# A minibinder against a Bacillaceae sugar phosphate isomerase

The surface covered by this binder was mostly loops, with a short helical stretch alongside, and it mixed hydrophobic side chains with exposed charges. It belonged to a sugar phosphate isomerase from Bacillaceae.

Target sequence: MRLGYQTNTWGGVVGHPAGVTSIKDLYYLANGSTEEALKDIAEAGYEGFEIFDGNLMQYKSNKEEFKELLEKYKLTLIGVYTGGNFIYPDVLQEELAKIEEVAAFAAELGARHLVIGGGAVRSAGILESDFEDLGKALDQVKEIAEKHGLIPTYHPHLGTTVEAPEQLDKLMPLTTIGLCPDTAHIEAGGGDPVEVVRKYADRIKYIHFKDYADGEFLPLGKGHQKFDEMISLLNEAGYDDWITVELDSYDVPKQGAEISRSFLSSFEK

Starting binder, 74 residues: MKLPDISKKELEQIAEDVAKNLDPFPIQEVLYHLFKRAAENPDKKIYLELARKEVKEFYEKTGNPFLKEILEEI

Modelled complex:
């Protein structure tokens, strides 16, 4: 297994109390030091990392500094997390332009994956037409990502157009983009992460592992999720890409990363 | 008592007040983004038009006096 970690734990994120979204300056942004995150991730025993678009784009005018961090800590840049509202047609072109700027820079730095969050929820709630608009927007994102040699995936999330498994079932036939499930957000949204992985195994091109129990997002092994079953299903489907651990907040981020890494060691035997 | 024009600084302040004073998710994030985009794109009025539409609709559903204050400003 190739194991990675999301840097968003370091410094916390702006927005939702559970740390599920950052809305600073129209980018996803963690408030911590990227170098501190990379150091801790490497020392915890991971081979790669995923980063929020805002944290990556801080290096736009100094990309050599970012390349030096990759070399110093011997980490692979797995991918970048970006997104948009997608369901307002008059705004979509500016969202796609931002996503392309992020994709181009991430690809220049050696990223493999473009991870797409978002999909707005209106004041009126979720309209049936929102799934069609989201699907069309995600197909355009897919075209952008593939132009830059990236693998695009949509990441369902609490508080977006696609929170529950029924909403995921409405979206996926309306788009050709791949899926990046988050195992804890699926459960928090009322789904069974094992069954989502089973159902969408041929659409999963990237995955976030996050544990869950009693309404809390937890390091792997501290919740109740069946990662052994999900790993078996991914293997049966021929999945041979990164497994990226994500934990949106933790009192000591390095300890959260170490707990999850230790848990995953039981699957390497 | 609406202002005849709304400045970039006022739009930025509205976005920050939204982030501070609404439940953080999901409409809070949408409104934050629309007001920030309106502030950054003063020649493209669609962002403010969308923001006003969403604030008005959310106020009609909730009666939240913070949203009423925003509507009177924009």

All structures and binding changes here were computed, and none was checked by experiment. Each mutant was compared with the parent sequence, meaning the best design up to that point.

## The binder's helices against target Tyr88 and Glu94

We began with L50W, which one would expect to bind more weakly than the parent sequence. Leu50, in the binder's third helix, rested against target Tyr88. Tryptophan kept that contact and hydrogen-bonded to target Asp90, but binder Glu54 lost a backbone hydrogen bond to target Ser123. Perhaps the larger ring displaced its neighbors.

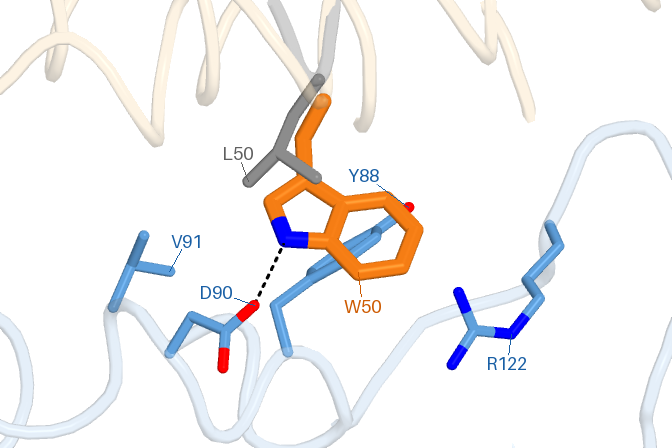
L50W beside target Tyr88 and Asp90, with the old side chain gray, the new one orange and target residues blue. Each close-up shows one of several predicted models, with close polar atoms joined by dashes; the text counts only contacts that most of the models share.

The next mutant combined H33P, N41K and Y47F, and was predicted to be neutral for binding. Pro33 largely gave up histidine's contacts with target Ile23 and Leu26. Phe47 could not make tyrosine's hydrogen bond to target Glu94, but Lys41 formed a salt bridge there. Gains and losses may have cancelled, and the parent stayed.

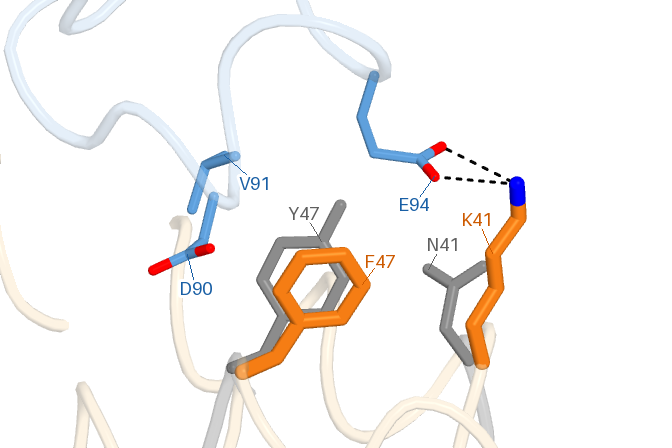
Y47F and N41K near target Val91 and Glu94.

For K36Y with Y47K, the computed verdict was unfavorable. Tyr36 traded a salt bridge with target Asp25 for packing against it and Leu26. Lys47 paired with target Glu94, but binder Lys44 lost its own bridge there, so the new charge may simply have replaced an existing one.

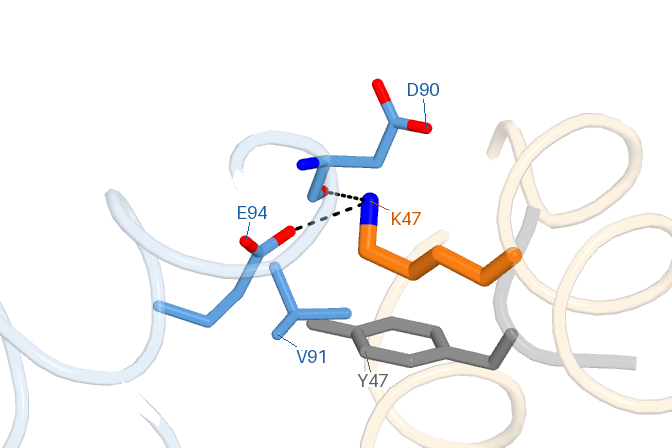
Y47K near target Asp90, Val91 and Glu94.

## The face of the binder's second helix

With Q28R and H33Y, one would expect tighter binding, and this became the parent sequence. Arg28 only grazed target Gly15. Where histidine had touched target Ile23 and Leu26, Tyr33 lay against Leu26, Asn85 and Glu95, hydrogen-bonding to the glutamate. Its longer reach and hydroxyl offered a plausible explanation, though neither mutation was tested alone.

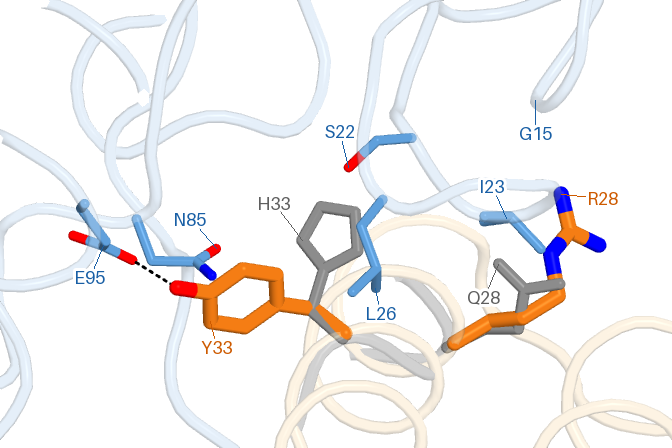
H33Y and Q28R with target Gly15, Leu26, Asn85 and Glu95.

E29S came out neutral in the predictions and was not kept. Glu29 had leaned on target Thr21, whereas the short serine just brushed Gly19. That glutamate contact apparently contributed little.

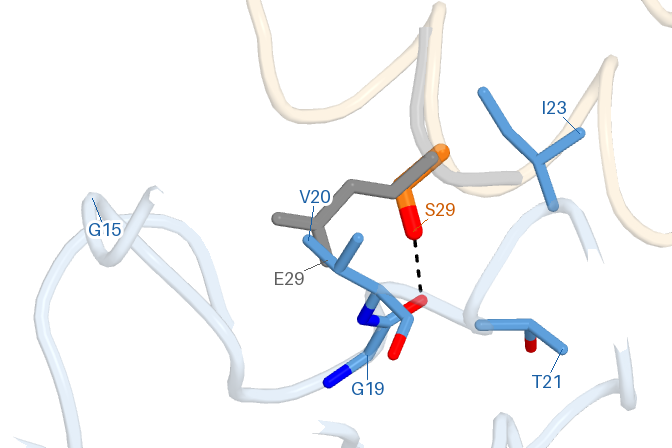
E29S near target Gly19 and Thr21.

Looking at K36E, the predicted verdict was unfavorable. Both side chains touched target Leu26, but the mutation put negative charge near target Asp25, which may have repelled it. Binder Pro26, Ile27 and Glu29 also lost contacts.

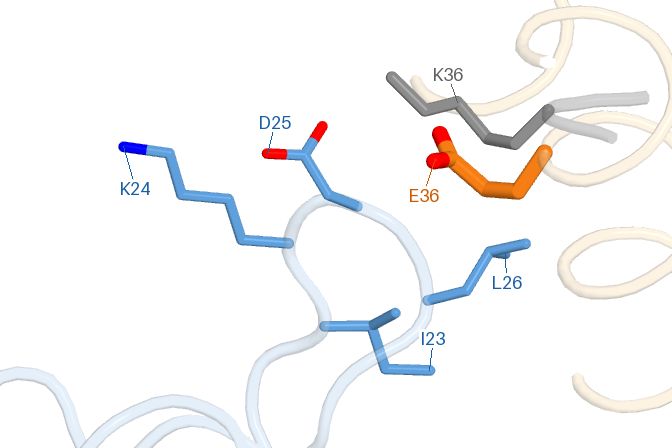
K36E near target Asp25 and Leu26.

## Around target Tyr88, Asp90 and Val91

One would expect V30I, I46R and Y47F together to weaken binding. Ile30 added target Asn85 to valine's contacts with Tyr88 and Ala120. Arg46 exchanged packing against target Asp90 and Val91 for a backbone hydrogen bond to Asp90 and a salt bridge with Glu94. Meanwhile, Phe47 and binder Lys44 lost their polar links to that glutamate. No single mutation could be blamed.

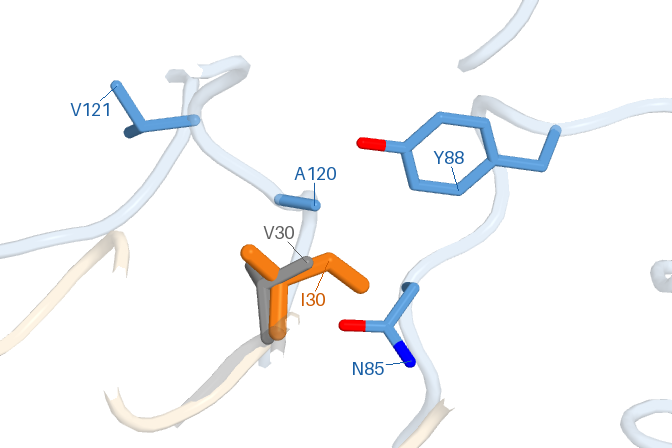
V30I among target Asn85, Tyr88 and Ala120.

The combination of P24H, F25P and I46F was predicted to stabilize binding and became the parent sequence. Position 24 made no lasting contact either way, and Pro25 gave up phenylalanine's contact with target Gly19. Phe46 covered target Asp90 and Val91, as isoleucine had, while binder Tyr47 lost its hold on Glu94. The contacts did not explain the gain.

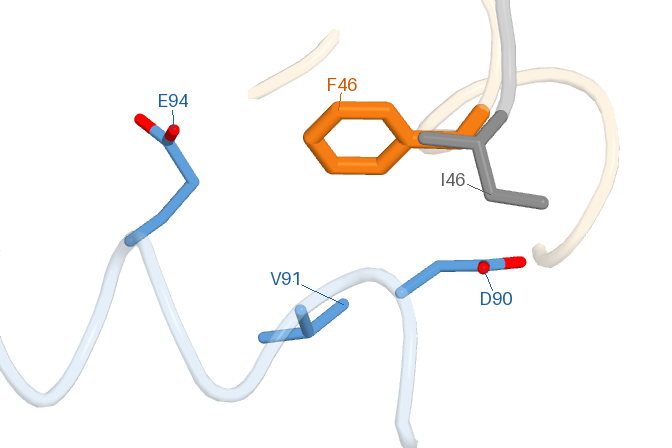
I46F beside target Asp90 and Val91.

For L34F, the computed verdict was favorable, and it too was carried forward. Leu34, in the second helix, had scarcely reached target Val91, whereas phenylalanine settled against target Tyr88. The larger ring probably filled unused space beside that aromatic side chain. Binder Tyr47 also regained its hydrogen bond to target Glu94.

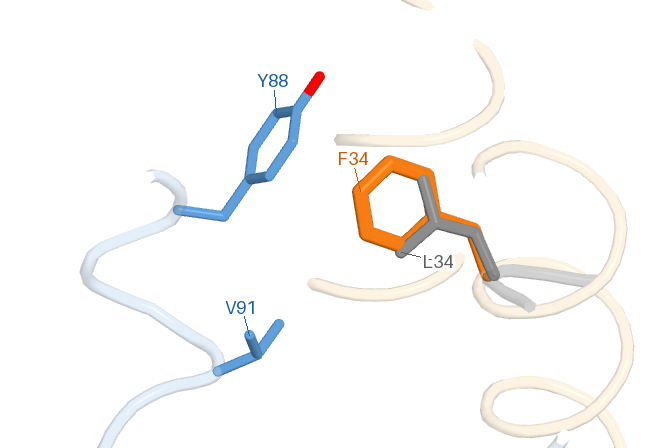
L34F beside target Tyr88 and Val91.

## The rim and the loop at target Ser123

With A19I and N41H, one would expect weaker binding. Ala19, in the first helix, had grazed target Ile23, and isoleucine made no lasting contact. Loop position 41 stayed at the fringe of target Glu94. These small differences left the decline unexplained.

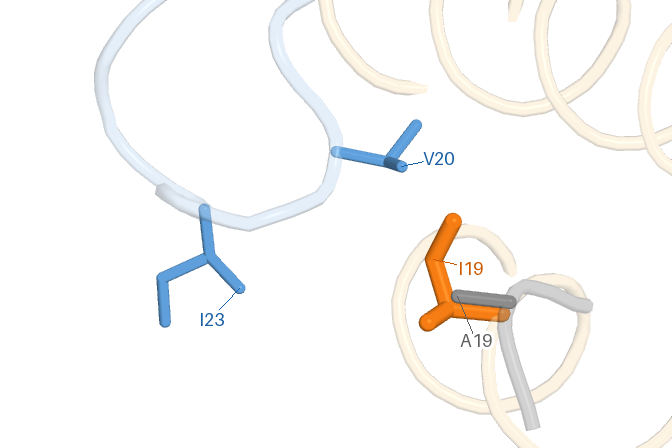
A19I near target Val20 and Ile23.

E29D, E54P and E57S together were predicted to be strongly destabilizing for binding. The mutant could not be placed reliably on the target, so its contacts were unknown. Glu29 and Glu57 had been peripheral, but Glu54 had hydrogen-bonded to target Tyr88 and Ser123. Proline cannot reproduce that network and tends to break helices, making it the likeliest suspect.

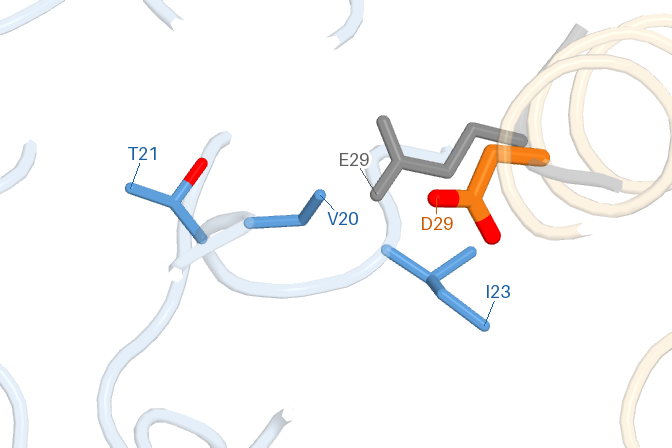
E29D, laid onto the parent's pose, near target Thr21 and Ile23.

## From the target's acidic residues to its flanking loops

Looking at Y47M, the modelled verdict was unfavorable. Methionine still touched target Val91 but lost tyrosine's packing and hydrogen bond with Glu94. Binder Phe46 and Leu50 lost contacts too, suggesting that the ring helped organize this patch. The hydroxyl was probably not the whole story, since an earlier mutant containing Phe47 had held level.

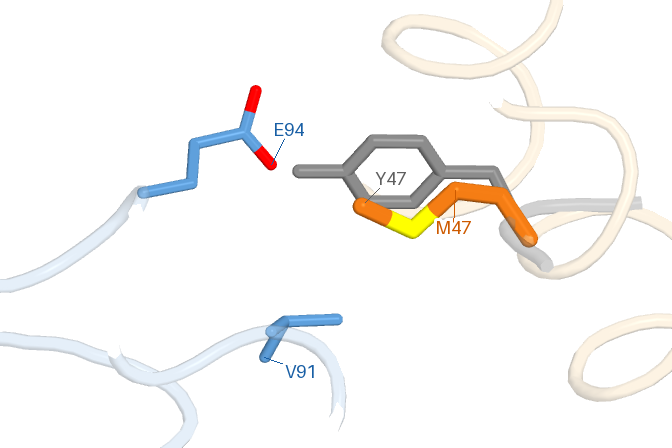
Y47M beside target Val91 and Glu94.

One would expect I27L, R37H and L50M together to bind far more weakly. Ile27 had spanned target Val121, Arg122 and Ser123, but leucine reached only Ser123. His37 lost arginine's salt bridges with target Asp25 and Glu94. Met50 spread from target Tyr88 onto Asp90 and Val91, evidently without making up for the losses.

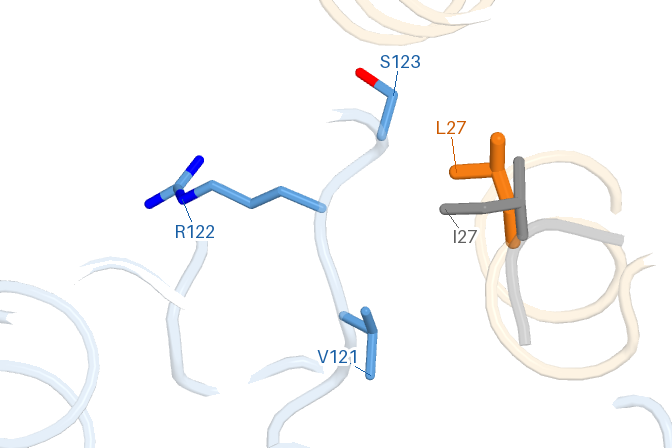
I27L along target Val121, Arg122 and Ser123.

Y33K with N41S was predicted to destabilize binding severely. Position 41 remained marginal. Lys33 formed a salt bridge with target Glu95 and touched Ile23 and Leu26, but abandoned tyrosine's packing against Asn85 and Val91 and approached target Lys98. Lost packing and repulsion between like charges may have outweighed the bridge.

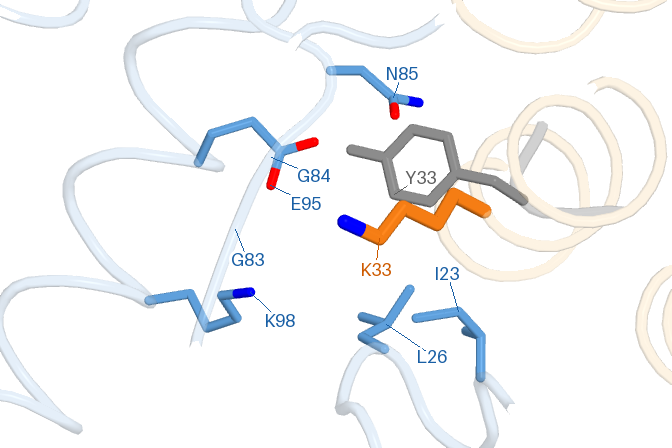
Y33K among target Leu26, Asn85, Glu95 and Lys98.

For E29K, R37I and L50I, the computed verdict was strongly unfavorable. Lys29 only skimmed target Tyr28, and Ile50 kept leucine's contact with target Tyr88. Ile37, however, lost arginine's salt bridges and its contact with target Leu26. That loss was a plausible cause, although the mutations were not separated.

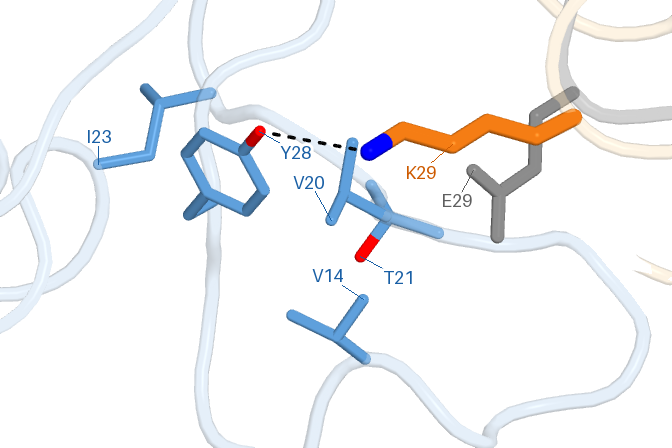
E29K near target Thr21 and Tyr28.

With I6V, P25E and R37K, one would expect binding about as tight as the parent's, and the parent was retained. Position 6 made no lasting contact, and Glu25 touched target His16 as proline had. Lys37 lost the bridge to target Asp25 but kept Glu94 and Leu26, suggesting that a long, positive side chain sufficed.

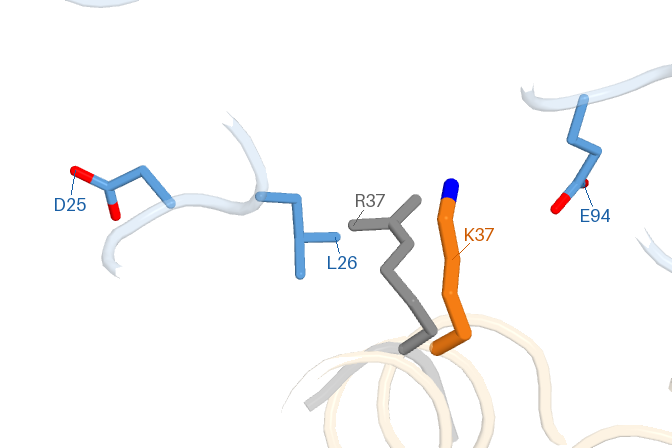
R37K among target Asp25, Leu26 and Glu94.

## The whole interface

The best design was the L34F mutant, which also carried P24H, F25P, Q28R, H33Y and I46F. It was predicted to bind far better than the starting binder, with a confidently modelled interface.

Final binder: MKLPDISKKELEQIAEDVAKNLDHPPIREVLYYFFKRAAENPDKKFYLELARKEVKEFYEKTGNPFLKEILEEI

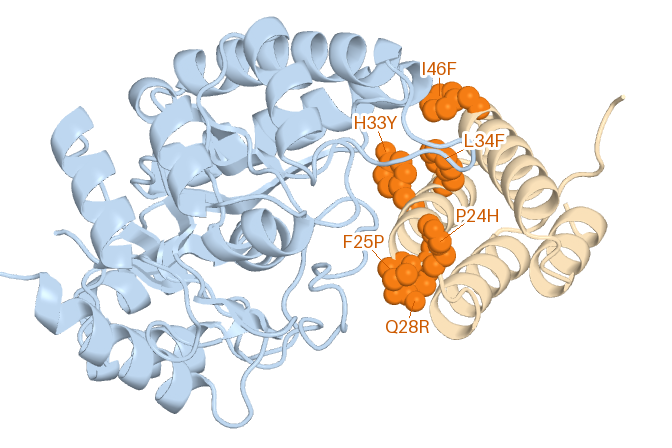
The final complex, with the target pale blue, the binder pale orange and side chains that differ from the start as orange spheres.

The predictions favored a hydrophobic, largely aromatic face over target Tyr88 and Val91. Binder Phe34, Val30 and Leu50 surrounded the tyrosine, while Phe46, Tyr47 and Tyr33 covered the valine. Single mutations supported phenylalanine over leucine at 34, tyrosine over methionine at 47, and leucine over tryptophan at 50. The case for Tyr33 and Phe46 rested on combined mutations.

Around that face, the models favored polar partners for the target's acids: tyrosine hydroxyls at binder positions 33 and 47 for Glu95 and Glu94, arginine or lysine at 37, and lysine at 44. At the loop carrying target Ser123, they favored keeping binder Ile27 for packing and Glu54 for hydrogen bonding, though neither was changed alone.

The predictions argued against negative charge at binder position 36 and, less directly, against proline at 54, lysine at 33, and shorter, uncharged residues at 37. Above all, an added salt bridge or hydrogen bond did not ensure better predicted binding when existing contacts were lost along the way.